Researcher: The target is a lipocalin-like domain-containing protein from Bacteroidota.

Target sequence: MVKVIFSNSKIYKMKTILSLLCFFSAAFTYAQSPVGKWKKISHVSSYEGQTFDSHKALLQSRPCAAKVIWEINEDGTFRQNLEASGCDESYKKIQTKMYSQSVWKLAGNKLFIGGKEGIGQNYTISISGNKLVMTGTDGQGTITYQKS

Starting nanobody, numbered sequentially along the chain: QVQLVESGGGLVQPGGSLRLSCAASGFSSLFYPSLSLGWFRQAPGQGLEAVAAISGRGGSTYYADSVKGRFTISRDNSKNTLYLQMNSLRAEDTAVYYCAASATDGFYPNIGFDWWGQGTLVTVSS

Backbone model:
């Protein structure tokens, strides 16, 4: 949360001292936060010159995955919520256990997702409108989420 | 339909060895080599633990500290099969072992695994 100071600072000085606290959350800062509930739309990677969408492939074998909600929470947790997905109970149990210890950390546009010990995946992210795009830094491909 | 099916579990004495296999079906031969693959286990009353993992590209491996030097993960992409060689087995290795696959080339055991097998029981007991 910053301030985004505009180039016309003289105009803002005359009226900004009192209103700076009132307008502090203007349009720029929270557009960069990944916090929210998200649906995975695609996961595109490349292998031997061919691109492949692994989320689309998952949906062919497990259509209920389209209804899974991915939660990036303000408390620093990263979770997979399958409650409304309609997936079978064994899949829901394993997936819930898998993510029960997952955390996230953000530094600028660099998002870490992994365990508290610091082992995990690193992404460069961008947020535009209702889309979160995560590009892995180690060849993991690009995951696209849409706000739920 | 995509399936992962584990085999090779059973009863073994402490100090013994087992080799687990995980056969994947329903993946194209061009797609399977790009997957990261892993072995996970769950002992009675315990949480799910990552045991070992292997990336698709470069073949980078990960081992939990509890199994380093005793277990070896490997894959044969021509057969769509993942292996876990388990040597010097101990009673605390008793668990249901699951194979899993992730669409990402990099991996971390606590995120990103999209396909799971049904598990195979390994019991290490006198």
């Amino acid at each position: 949360m910053v301030k985004v100071i505009f180039s016309n600072s003289k105009i803002y000085k005359m009226k900004t001292i009192l209103s700076l606290l009132c307008f502090f959350s203007a349009a720029f800062t929270y557009a960069q936060s990944p916090v929210g509930k998200w649906k995975k739309i695609s996961h595109v990677s490349s292998y031997e010159g061919q691109t492949f969408d692994s989320h689309k492939a998952l949906l062919q074998s497990r259509p209920c995955a389209a209804k899974v909600i991915w939660e990036i929470n303000e408390d620093g947790t990263f979770r997979q919520n399958l409650e409304a997905s309609g997936c079978d109970e064994s899949y829901k149990k394993i997936q819930t256990k898998m993510y029960s210890q997952s955390v996230w950390k953000l530094a600028g546009n660099k998002l870490f997702i992994g365990g508290k010990e610091g082992i995990g995946q690193n992404y460069t992210i961008s947020i535009s409108g209702n889309k979160l795009v995560m590009t892995g830094t180690d060849g993991q491909g690009t995951i696209t989420y849409q706000k739920s | 339909q995509v399936q992962l099916v584990e085999s090779g579990g059973g009863l073994v004495q402490p100090g013994g060895s087992l080799r687990l296999s995980c056969a994947a079906s329903g993946f194209s031969s061009l797609f399977y080599p790009s997957l990261s693959l892993g072995w996970f286990r769950q002992a009675p009353g315990q949480g799910l633990e990552a045991v070992a993992a292997i990336s698709g590209r470069g073949g980078s491996t990960y081992y939990a500290d509890s199994v380093k030097g005793r277990f070896t993960i490997s894959r044969d992409n021509s057969k769509n099969t993942l292996y876990l060689q388990m040597n010097s087995l101990r009673a605390e290795d008793t668990a249901v072992y699951y194979c899993a696959a992730s669409a990402t080339d990099g991996f971390y055991p606590n995120i990103g695994f999209d396909w799971w097998g049904q598990g195979t029981l390994v019991t290490v007991s006198s």

Modeller: All structures and binding outcomes here are computed predictions, with no experimental support.

Researcher: What happens with F31W and N110L together in the nanobody?

Modeller: The mutant ranks about level with the start, which we keep. Originally, F31 in CDR1 rests against target F52 and S54, and N110 in CDR3 has a backbone hydrogen bond with target S102. The mutant cannot be placed reliably, so its contacts are unknown.

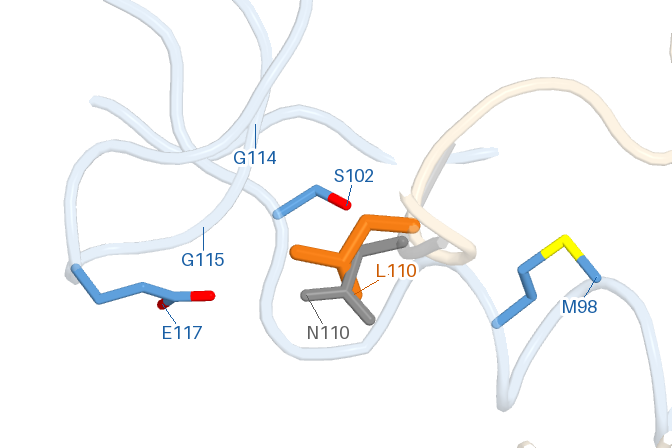
Binder N110L, with the old side chain in gray, the new one in orange, and target residues including S102, G114 and G115 in blue. In every panel, a dashed line is a polar contact in that particular model; only those that persist from model to model count as bonds in the text.

Researcher: And I111F, in CDR3?

Modeller: Predicted affinity is essentially unchanged, and I111 stays. The isoleucine lies against target I113 and Q121. Phenylalanine is also hydrophobic, but the modelled complex is too uncertain to show where its ring goes.

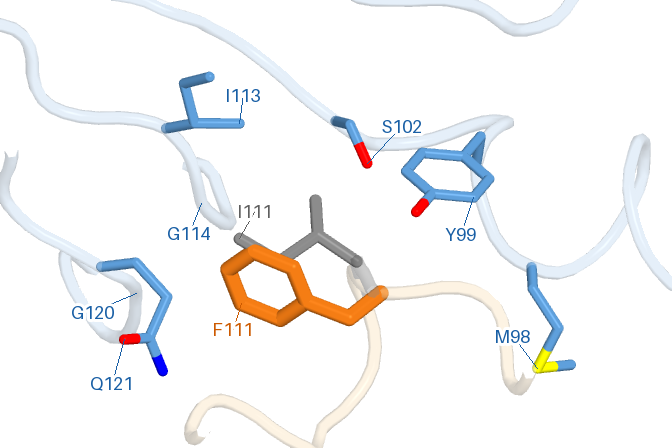
Binder I111F, with target residues including Y99, I113 and Q121.

Researcher: How does L30K fare in CDR1?

Modeller: It is disfavored by the calculation and dropped. L30 only grazes target Y47, E48 and Q50. Lysine might seem a natural partner for E48, but there is no dependable structure to support that pairing or explain the loss.

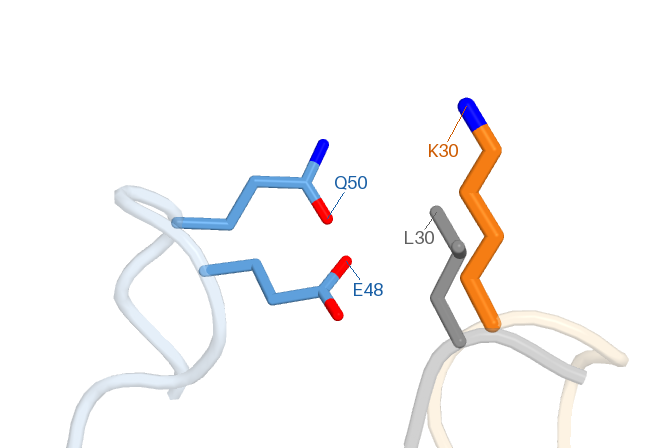
Binder L30K, with target E48 and Q50.

Researcher: What about adding a hydroxyl in CDR3, with F113Y?

Modeller: The ranking hardly moves, so the start remains the best design so far. F113 makes a hydrophobic contact with target M98. Whether tyrosine preserves it is unclear, because this mutant's placement is unresolved.

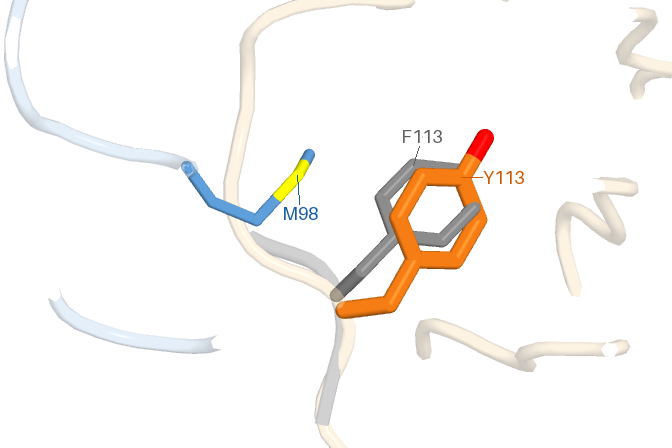
Binder F113Y, with target M98.

Researcher: What does P33S do?

Modeller: It is predicted to boost binding and is carried forward. Both proline and serine at this CDR1 position touch target Y47. The gains lie nearby: binder L30 settles against target E48 and F52, and binder F31 reaches target A57. Removing proline's backbone constraint may let the loop fit more closely.

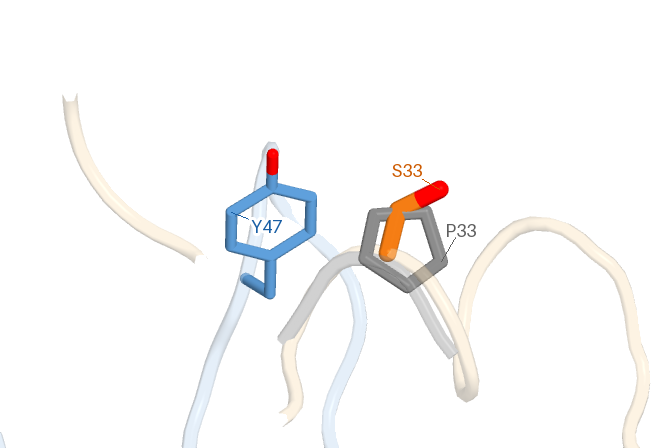
Binder P33S, with target Y47.

Researcher: Suppose we add S34Y and D105P.

Modeller: The pair ranks higher, and both are kept. In CDR1, Y34 retains serine's contact with target Y47 while also leaning on target S45 and hydrogen bonding to it. In CDR3, D105 only brushes target Q121, D138 and Q140, whereas P105 sits against Q140. Binder S33 loses its Y47 contact. Tyrosine's reach could help, as could removing a negative charge near D138, but neither substitution can be credited alone.

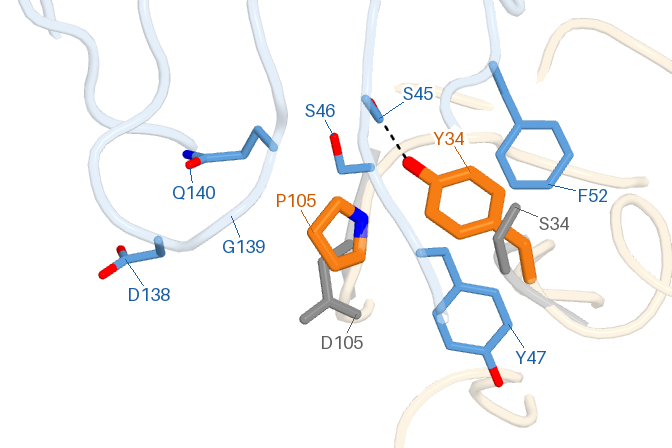
Binder S34Y and D105P, with target residues including S45, Y47, D138 and Q140.

Researcher: How does Y108T compare with that design?

Modeller: It is superior by the score and becomes the best design so far. Y108, in CDR3, lies along target I119, G120 and Q121. Threonine keeps the contacts with G120 and Q121 and adds a hydrogen bond to Q121, while binder I111 gains contacts with target Y99 and I113. A short polar side chain seems to suit this strand, perhaps letting the neighboring loop residues settle.

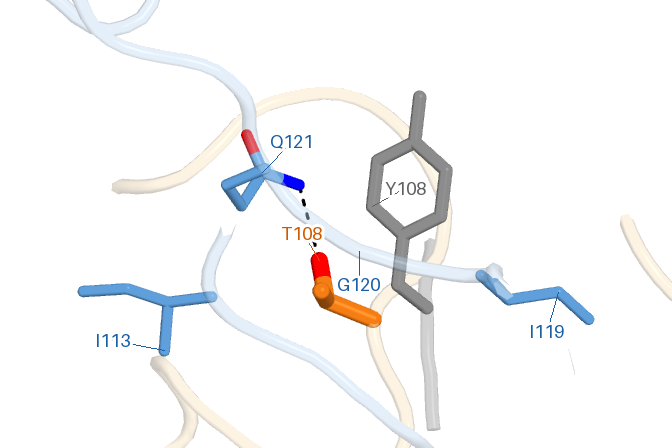
Binder Y108T, with target I113, I119, G120 and Q121.

Researcher: And T108M with G112K, both in CDR3?

Modeller: Predicted affinity falls, so neither is kept. Methionine still touches target Q121 but lacks threonine's hydrogen bond. G112 has a backbone hydrogen bond with target Y99; K112 instead contacts target W70 and Y99 and hydrogen bonds to Q80 and Q95. Binder L48 and F113 also gain interactions, with target I94 and Q95 respectively. However, binder N110 loses its bond to target S102, and binder I111 leaves target Y99 and I113. The new contacts apparently do not repay those losses, though either substitution could be responsible.

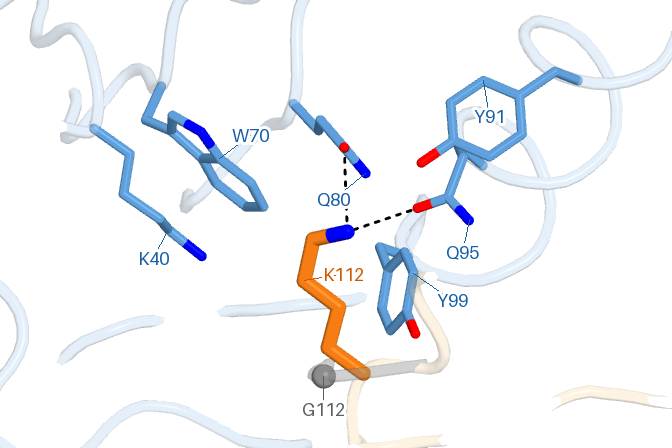
Binder G112K, with target residues including W70, Q80, Q95 and Y99.

Researcher: What does F31W do by itself in the best design so far?

Modeller: It ranks far lower, and F31 stays. Phenylalanine contacts target F52, S54 and A57, while tryptophan misses S54. Binder Y34 also loses both its packing and its hydrogen bond with target S45, and binder D114 its backbone bond with target Y91, although binder T104 gains target Q140. In this setting, the larger ring may shift the wider interface.

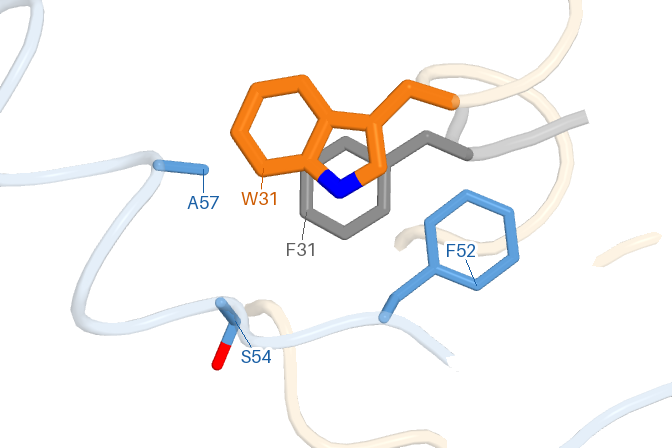
Binder F31W, with target F52, S54 and A57.

Researcher: What about L30I combined with R57L in CDR2?

Modeller: That mutant is strongly disfavored by the calculation and set aside. L30 spans target Y47, E48, Q50 and F52, but isoleucine keeps only Y47 and Q50. Binder position 57 touches Y47 with either side chain. Farther off, binder I111 loses target Y99, and binder D114 loses hydrogen bonds with target Y91 and Q95, despite new contacts for binder L48 and N110. Altered branching at 30 or the missing charge at 57 might contribute; their effects cannot be separated.

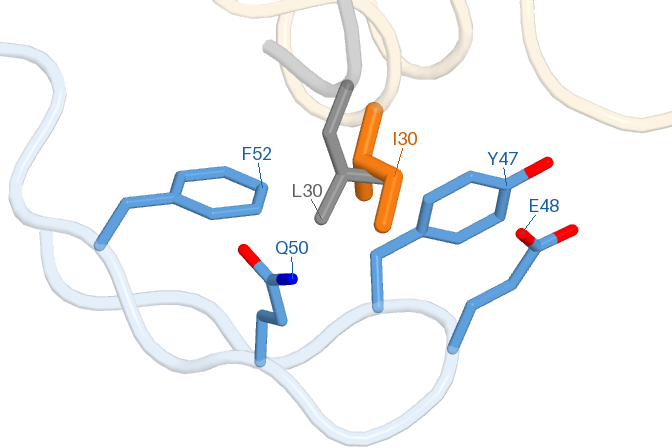
Binder L30I, with target Y47, E48, Q50 and F52.

Researcher: And R57S with W115Y?

Modeller: Together they are predicted to diminish binding sharply, so both are discarded. R57 rests on target Y47, and W115 in CDR3 covers A57 and L58 on a target helix. Smaller side chains could leave those surfaces less covered, but that is conjecture without a trustworthy model of the mutant.

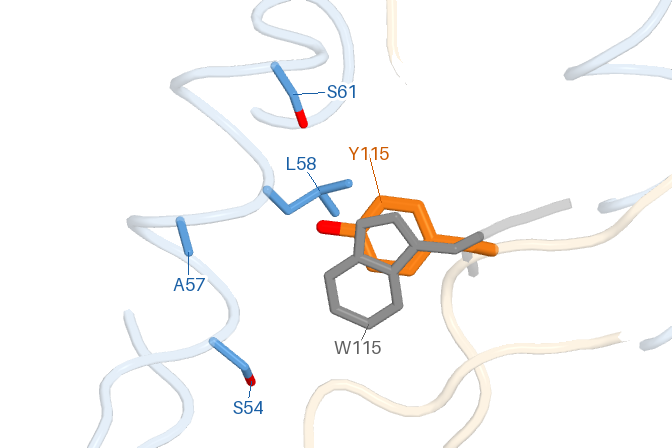
Binder W115Y, with target S54, A57, L58 and S61.

Researcher: How does Y34P come out?

Modeller: It is far inferior by the score, and Y34 remains. Tyrosine hydrogen bonds to target S45 and nestles among S45, Y47 and F52. Proline offers neither the aromatic ring nor the hydroxyl, and it restricts the backbone. These are plausible causes, although the mutant's binding geometry is uncertain.

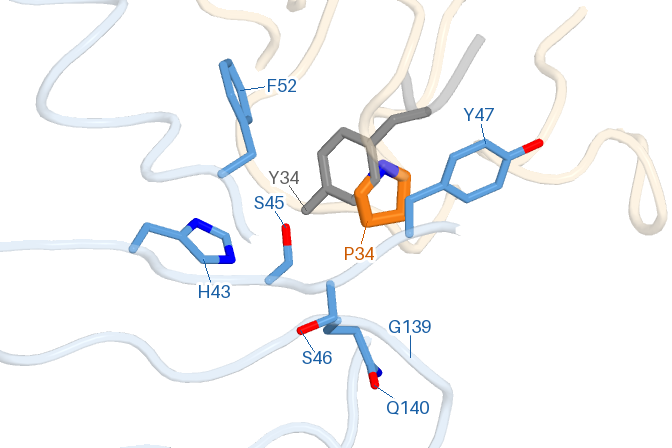
Binder Y34P, with target residues including S45, Y47 and F52.

Researcher: What happens with G106R in CDR3?

Modeller: Predicted affinity rises greatly, making this the best design so far. Glycine has no consistent target contact. Arginine forms a salt bridge with target D138, a hydrogen bond to the backbone of target G120, and a backbone hydrogen bond with target Q121. Its length and positive charge appear well matched to this acidic loop and the nearby strand. Binder R57 also gains a bond to the D138 backbone, and framework residues Q1 and L48 reach target S61 and I94 respectively. Some contacts lapse, including binder F31 with target A57 and binder I111 with target Y99.

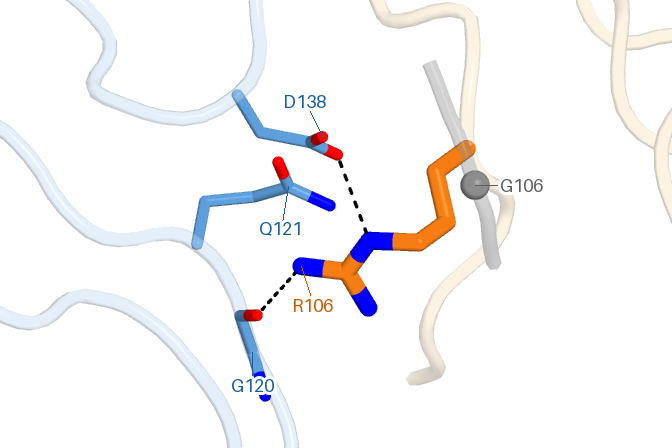
Binder G106R, with target G120, Q121 and D138.

Researcher: With R106 present, what does R57M do?

Modeller: It makes little difference to the ranking, so R57 is retained. Methionine preserves the contact with target Y47 but gives up the salt bridge and hydrogen bond with target D138. Binder R106 loses its bond to target G120, while binder Y34 gains one to the backbone of target Q140. The charge at 57 seems dispensable here, perhaps because R106 still pairs with D138.

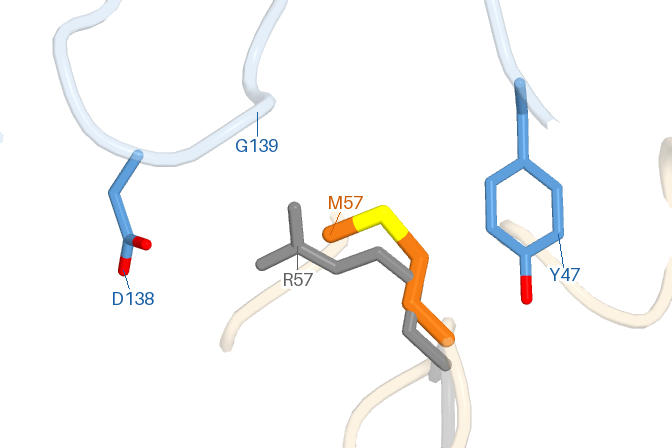
Binder R57M, with target Y47, D138 and G139.

Researcher: And F31W on this background?

Modeller: Predicted binding holds about steady, and we keep F31. Tryptophan maintains the contacts with target F52 and S54 and adds A57, which binder W115 loses. The background where F31W ranks far lower differs only in lacking R106, so that arginine may steady the interface enough to accommodate the larger ring.

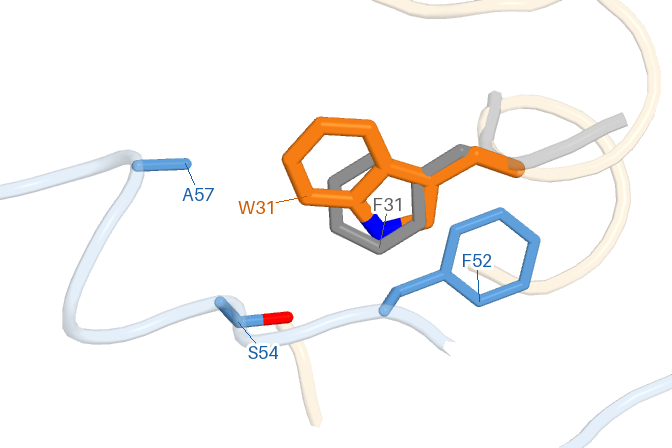
Binder F31W, with target F52, S54 and A57.

Researcher: What about L30A?

Modeller: The calculation has no clear preference, so L30 stays. Of leucine's target partners, Y47, E48, Q50 and F52, alanine retains only Q50. Neighbors may compensate: binder F31 reaches target A57, while binder Y34 contacts target F52 and bonds to the Q140 backbone.

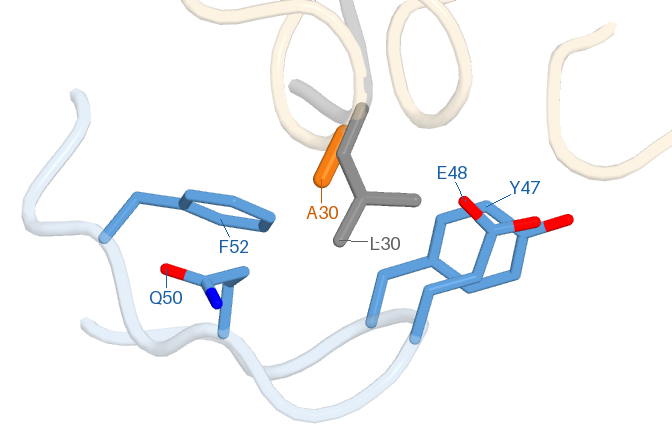
Binder L30A, with target Y47, E48, Q50 and F52.

Researcher: Which design ranks highest overall?

Modeller: The one carrying P33S, S34Y, D105P, G106R and Y108T. It ranks far higher than the start, and its interface is predicted with confidence.

Its sequence is: QVQLVESGGGLVQPGGSLRLSCAASGFSSLFYSYLSLGWFRQAPGQGLEAVAAISGRGGSTYYADSVKGRFTISRDNSKNTLYLQMNSLRAEDTAVYYCAASATPRFTPNIGFDWWGQGTLVTVSS

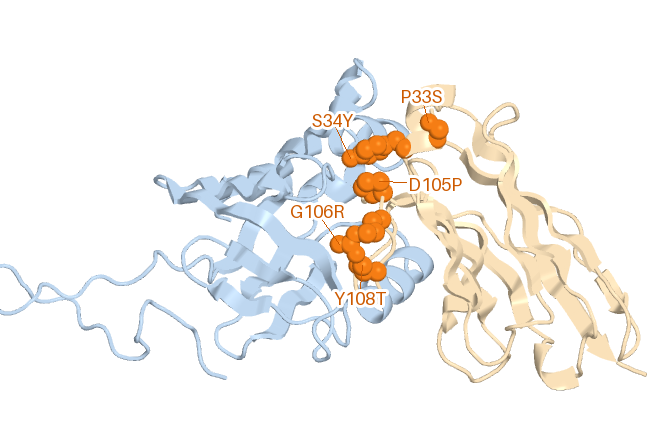
The whole final complex, with the target in pale blue, the binder in pale orange and the side chains that differ from the start as orange spheres.

Researcher: What does this target want from a binder?

Modeller: In CDR3, the predictions favor arginine at 106 to pair with target D138, and a small hydrogen-bonding residue, threonine, at 108 beside target Q121. In CDR1, they favor serine over proline at 33, and tyrosine at 34 against target S45 and Y47. Proline at 105, against target Q140, is supported only together with that tyrosine.

The modelled interface also rests on hydrophobic side chains: binder I111 on target I113, binder W115 on target A57 and L58, and framework F40, L48 and W116 on the target's helical patch of Y91, I94 and M98. Binder N110, G112 and F113 supply backbone hydrogen bonds.

The predictions argue against proline at 34, lysine at 30, and the pairs T108M with G112K, L30I with R57L, and R57S with W115Y. With R106 in place, they tolerate alanine at 30, tryptophan at 31 or methionine at 57 individually, but phenylalanine is the safer choice at 31 across backgrounds.